Scientist: The target is a peptidase M15C domain-containing protein from Acidobacteriota.

Target sequence: MSQSLGADAVAPTRVITPPHGLDQIVTTFGNIFDYIREDHTLDPEWQAEALQQVPLPFALPLSWDRSRTVQRISCHKLLAQTCADIFLRIQSAGLQGQTTSFGGCFAFRPQRTGAKLSTHAWGIALDLNPESNAQGTAGNMNPRVVAIFKEVGFAWGGEWQGSKRDPMHFQFCTGY

Starting minibinder: MRLGDMTDEEIEELAARRFEEYVRKYPELARELPSLDPRAAFRALAAELLPDKSSWRLRLAAFILLIELFEARRRR

Computed backbone of the complex, before any changes:
């Protein structure tokens, strides 16, 4: 029984609503801070409890090692179906060529331009095509790919202002 | 030990120790603090950095993480 029986098959309801702000992120996706150890490492139980491997319908080169590809990503378990649906829609629209590399989903690290923990630490963010979509630039993310992400509730970092603009980045939250 | 396995008092004591270490390591930043009492200073910084009505436990954990991330950034 690899898929949720009945939850999606009988009457798929609304996708979960993207949380707004850190308190709602923690309530919705889990309090990762409880899993941080005194030495500032992350207890691997966080990944075991919060994340799920999601098969992709096509392989993506890794942005940090283009000789390697992945056909599974690790994302928050509550977004597993949403993430699978995104890549199925990309494939169905013939947009695979607009997703040139995978920049990550789960990563326990700070944000590049702040003191906050990255939303990647909850596995609720995806980076695509970082080679041409650097933070602080307009990038070249395909608008139809952006639309697919937004239709399922992701916010797009390409709409952020100034040095925070991050066209590679999509996240399932606001106000963070 | 995970922060989730600690009582709120244990987490506050950990935060107080980390804050004292931070002030010793970066004395130039101490002059911007609202108080030298470590617990009061931690709560003021946590409230400034996390303006949402977060649980005390969440804010304490976030403060500890921010201190370590800040130090990591300064070393680079």
């Amino acid at each position: 029984m690899s898929q949720s029986l009945g939850a999606d098959a009988v009457a798929p309801t609304r996708v979960i609503t993207p949380p707004h702000g850190l308190d709602q992120i923690v309530t919705t996706f889990g309090n990762i801070f409880d899993y941080i150890r005194e030495d500032h490492t992350l207890d691997p139980e966080w990944q075991a409890e919060a994340l799920q491997q999601v098969p992709l319908p096509f392989a993506l080169p890794l942005s940090w090692d283009r000789s390697r590809t992945v056909q599974r990503i690790s994302c928050h378990k509550l977004l597993a179906q949403t993430c699978a649906d995104i890549f199925l829609r990309i494939q169905s629209a013939g947009l695979q060529g607009q997703t040139t590399s995978f920049g990550g989903c789960f990563a326990f690290r700070p944000q590049r331009t702040g003191a906050k923990l990255s939303t990647h630490a909850w596995g609720i963010a995806l980076d695509l095509n970082p080679e041409s979509n650097a933070q602080g630039t307009a990038g070249n993310m395909n608008p139809r790919v952006v639309a697919i992400f937004k239709e399922v509730g992701f916010a797009w970092g390409g709409e952020w202002q100034g040095s925070k603009r991050d066209p590679m980045h999509f996240q399932f939250c606001t106000g963070y | 030990m995970r922060l989730g396995d600690m009582t709120d008092e244990e987490i506050e004591e950990l935060a107080a120790r980390r804050f004292e270490e931070y002030v010793r390591k970066y004395p130039e930043l101490a002059r911007e603090l609202p108080s030298l009492d470590p617990r009061a200073a931690f709560r003021a910084l946590a409230a400034e950095l996390l303006p949402d009505k977060s649980s005390w436990r969440l804010r304490l954990a976030a403060f500890i993480l921010l201190i370590e991330l800040f130090e990591a950034r300064r070393r680079r």

Colleague: All structures and binding outcomes here are computed predictions, not measurements.

Scientist: Binder L66, in helix 4, rests against target A115 and K116. What does L66F do to predicted binding?

Colleague: Little. The starting design remains the current lead. Phenylalanine keeps only the A115 contact. Binder R2 gains a salt bridge to target E45 while some other contacts disappear, so the changes may cancel.

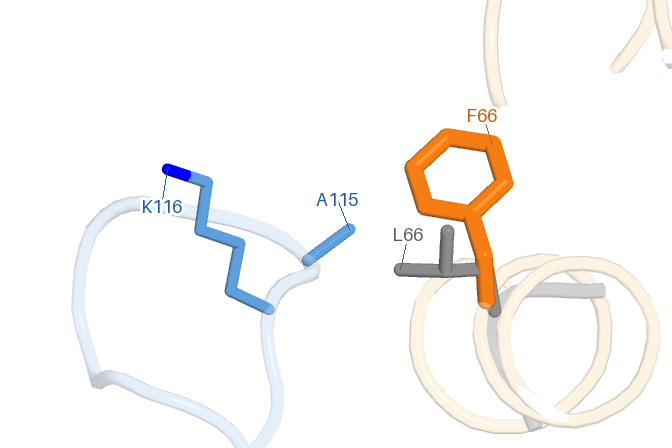
L66F beside target A115 and K116, with the old side chain gray, the new one orange and target residues blue. Only one of the repeated predictions is pictured each time, with dashes for its possible hydrogen bonds; the discussion ignores those that don't recur across predictions.

Scientist: Does replacing that same leucine with glutamate, L66E, damage binding?

Colleague: It doesn't; predicted binding improves, and this becomes the current lead. E66 touches target A115. Elsewhere, binder L50 and D52 leave target L22, but binder R59 forms a salt bridge with target D23, and binder L65 and L69 reach target F108 and L117, respectively. The benefit may therefore be indirect.

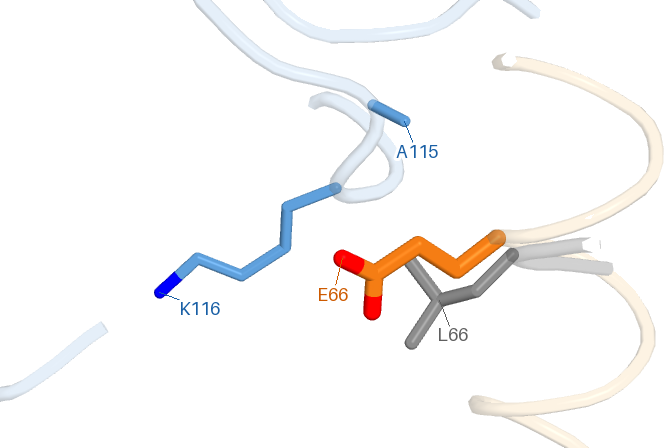
L66E with target A115 and K116.

Scientist: Besides pairing with target D23, R59 in helix 4 touches target L22. Gain, loss or no change from R59M?

Colleague: A large predicted loss. Methionine makes no lasting target contact, which suggests that arginine's positive charge matters opposite the aspartate.

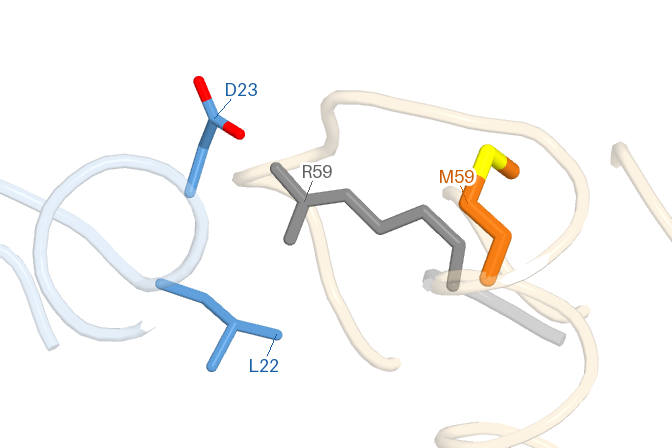
R59M with target L22 and D23.

Scientist: Binder E68, in helix 4, lies against target H40 and hydrogen-bonds to it. Is E68N tolerated without loss of affinity?

Colleague: Yes, with predicted affinity about unchanged, so the current lead keeps E68. Asparagine preserves both interactions, implying that a hydrogen-bonding group suffices without the charge.

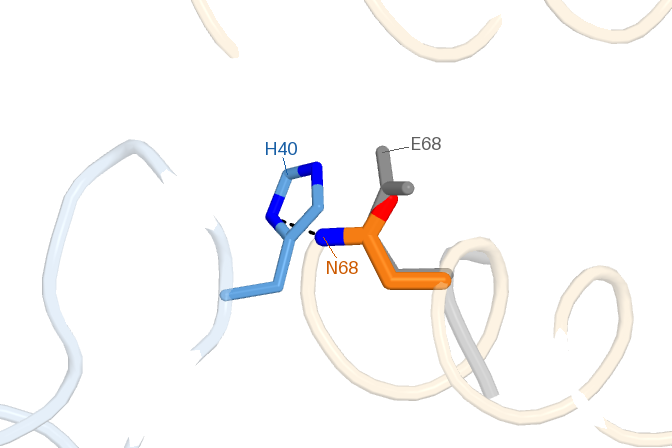
E68N with target H40.

Scientist: Next along the helix, L69 sits against target P110 and L117. How would you sum up L69K?

Colleague: A steep predicted decline. Lysine finds no stable partner, the binder shifts, and its L58 loses target L22, D23 and V26. A charge probably suits this nonpolar patch poorly.

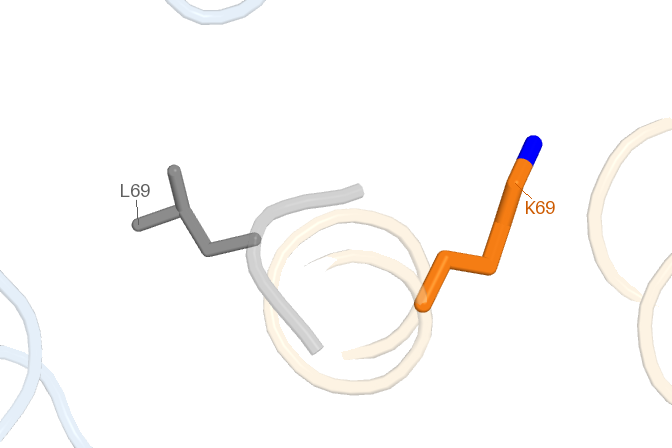
L69K, with the old binder laid onto the new pose and no target residue near enough to draw.

Scientist: R2, in the binder's opening loop, touches target Y35 and forms salt bridges with D43 and E45. Does R2A damage binding?

Colleague: It does; predicted binding suffers badly. The variant cannot be placed reliably on the target, so its contacts are unknown. Arginine's reach and charge likely help anchor the loop.

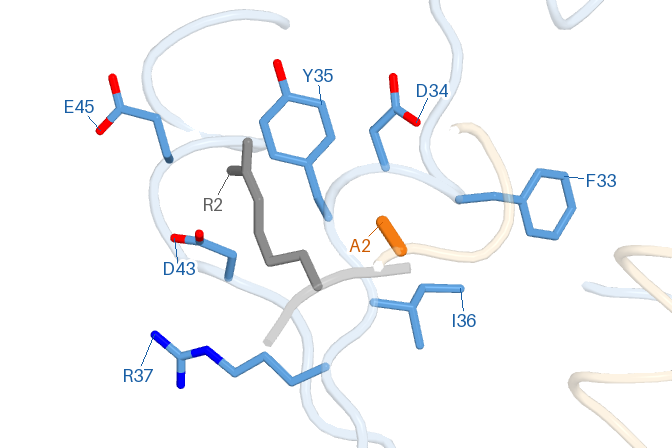
R2A amid target residues including Y35, D43 and E45.

Scientist: In helix 4, E66 touches target A115, and L69 touches target P110 and L117. Gain, loss or no change from E66V+L69V?

Colleague: A large predicted loss. The binder sits differently, with V66 against target H40 and V69 making no persistent contact. Valine may be too short at 69, but neither mutation can be blamed separately.

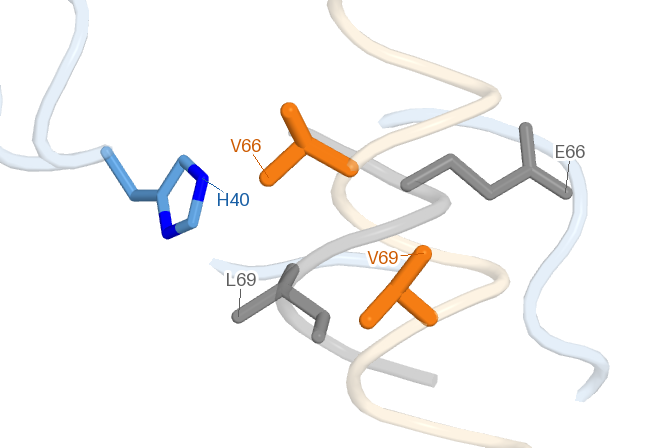
E66V+L69V with target H40, the old binder laid onto the new pose.

Scientist: R18 in helix 1 grazes target E38 and H40, while A61 in helix 4 meets target F33. Is R18Q+A61V tolerated?

Colleague: No, predicted affinity drops. Q18 hydrogen-bonds to target H40, but V61 loses F33, and binder L65 loses target F108. Branched valine may fit poorly where alanine sat, though either mutation could be responsible.

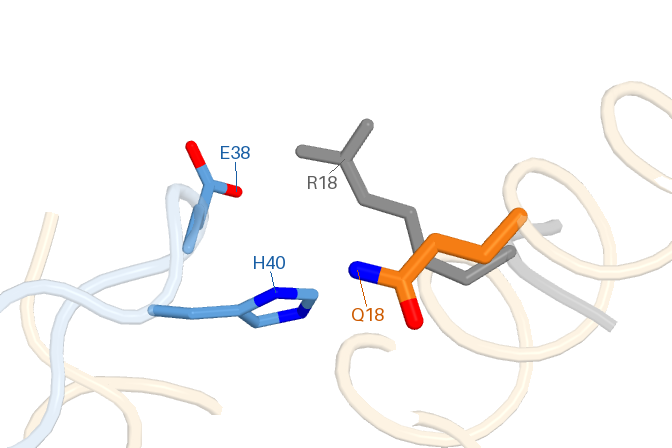
R18Q with target E38 and H40, the old binder laid onto the new pose.

Scientist: L65, in helix 4, nestles among target F33, I36, F108 and L117. Your prediction for L65V?

Colleague: Improvement. It joins L66E in the current lead. Valine retains only target F33 and I36, and binder L3 stops packing against I36. These reduced contacts don't explain the gain.

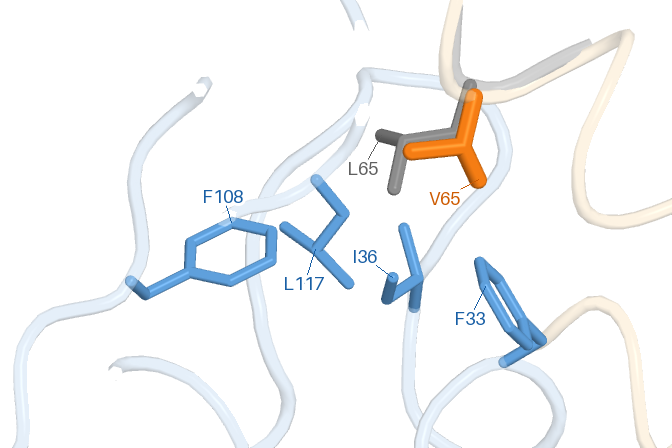
L65V with target F33, I36, F108 and L117.

Scientist: A62, on the same helix, also meets target F33. Does A62L harm binding?

Colleague: It does; modelled binding weakens. Leucine touches target L22 as well as F33, but binder E66 loses target A115 and K116. The extra bulk may disturb how the helix sits.

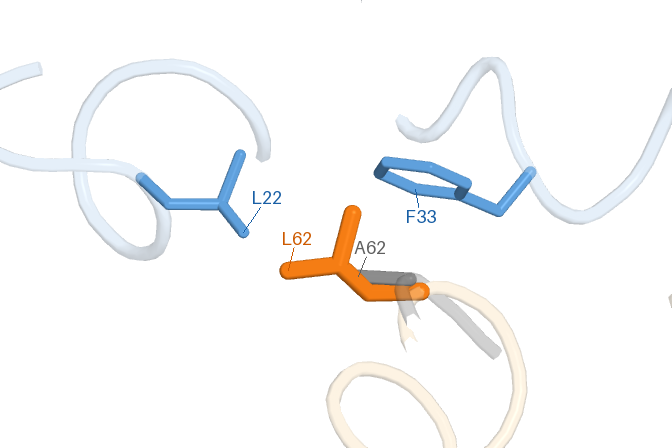
A62L with target L22 and F33.

Scientist: Binder loop residue S55 only brushes target D23, and L69 in helix 4 still contacts target P110 and L117. Gain, loss or no change from S55R+L69F?

Colleague: A predicted gain, and both mutations enter the current lead. R55 lies against target D23 and forms a salt bridge with it. F69 spans target R109, P110, A115 and L117, although binder R73 loses P110. Charge pairing and the ring's broader surface could each help, but their contributions aren't separated.

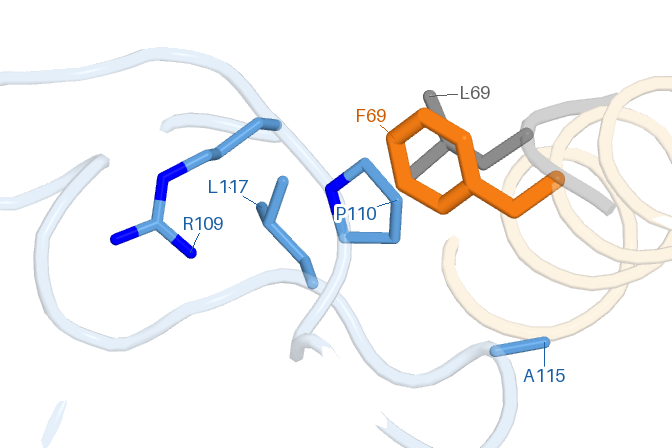
L69F with target R109, P110, A115 and L117.

Scientist: L58, in helix 4, contacts target L22, D23, V26 and F33. Is L58A tolerated without loss of affinity?

Colleague: No, computed affinity falls. Alanine reaches only V26. Binder R18 also loses its hydrogen bond to target E38's backbone, and binder F70 leaves target A115. Leucine's length seems needed to fill this largely hydrophobic patch.

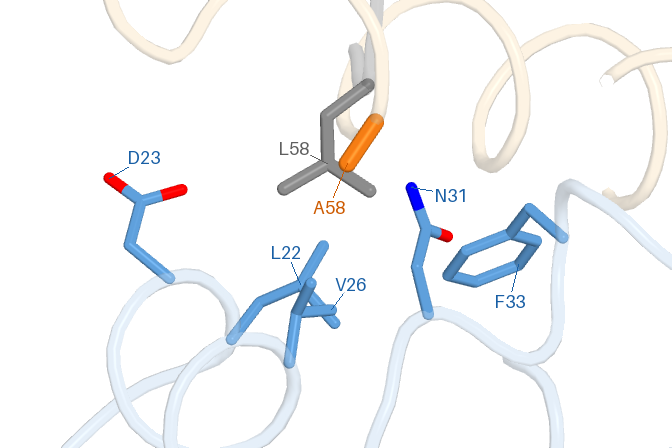
L58A with target L22, D23, V26, N31 and F33.

Scientist: Binder E32, in helix 2, has no consistent contact with the target. Briefly, what is the consequence of E32R?

Colleague: Essentially none is predicted, and the current lead stands. Arginine doesn't engage the target either, presumably why reversing the charge matters so little.

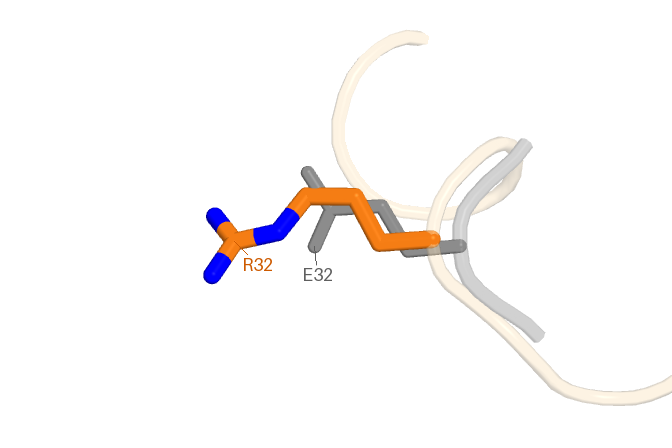
E32R, with no target residue close enough to show.

Scientist: Binder E48, in helix 3, likewise lacks a regular target partner. Does E48A damage binding?

Colleague: It doesn't; predicted binding is about level, and the current lead keeps E48. Alanine also stays out of contact, as expected for a position outside the interface.

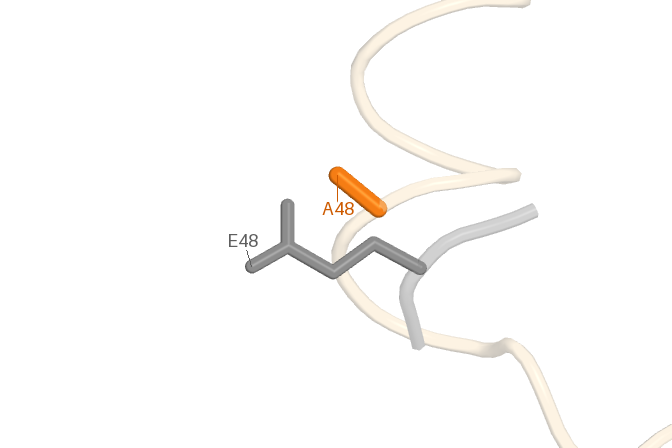
E48A, with no target residue within drawing range.

Scientist: Binder L14, in helix 1, lightly touches target E38. Gain, loss or no change from L14F?

Colleague: No appreciable predicted change, so it isn't carried forward. Binder F14 and M1 now press against target E38, while binder R18 loses its hydrogen bond to that residue's backbone, possibly an even trade.

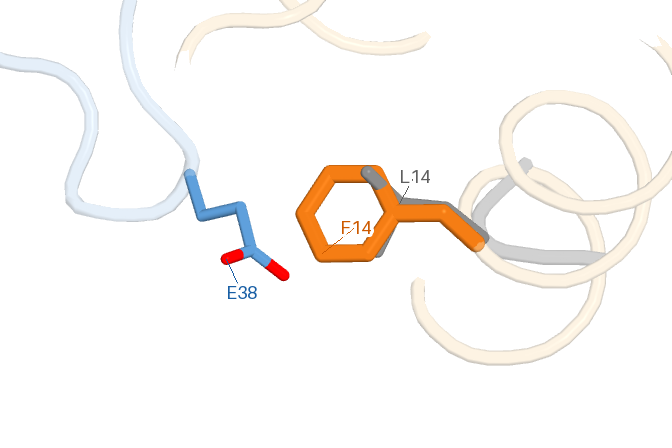
L14F with target E38.

Scientist: Which design is best overall?

Colleague: The one carrying S55R+L65V+L66E+L69F. It is predicted to bind far better than the start, with a confidently modelled interface.

Final sequence: MRLGDMTDEEIEELAARRFEEYVRKYPELARELPSLDPRAAFRALAAELLPDKSRWRLRLAAFIVEIEFFEARRRR

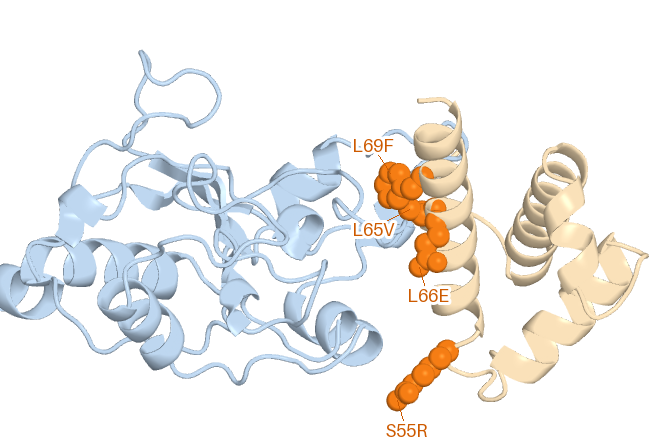
The whole final complex, with the target pale blue, the binder pale orange and side chains that differ from the start as orange spheres.

Scientist: What does this target want from a binder?

Colleague: The predictions favor an interface carried mainly by the binder's opening loop and helix 4. The loop makes backbone hydrogen bonds with target D34, I36 and E38, and presents arginine at 2 to target Y35 and D43. Arginine at binder 59, and perhaps at 55, complements target D23.

Along the helix, they favor leucine at 58 and compact side chains around target F33: alanine at 62, valine at 65 and, less certainly, alanine at 61. Binder 66 does best with glutamate, beside target A115 and K116, while binder 68 accepts glutamate or asparagine opposite target H40. A large hydrophobic residue at binder 69 suits target P110 and L117, though phenylalanine appears only together with S55R.

The predictions argue against removing binder R2 or R59, shrinking 58, enlarging 62 or putting lysine at 69. The mutations at 14, 32 and 48 make little difference, and extra contacts alone don't guarantee better predicted binding.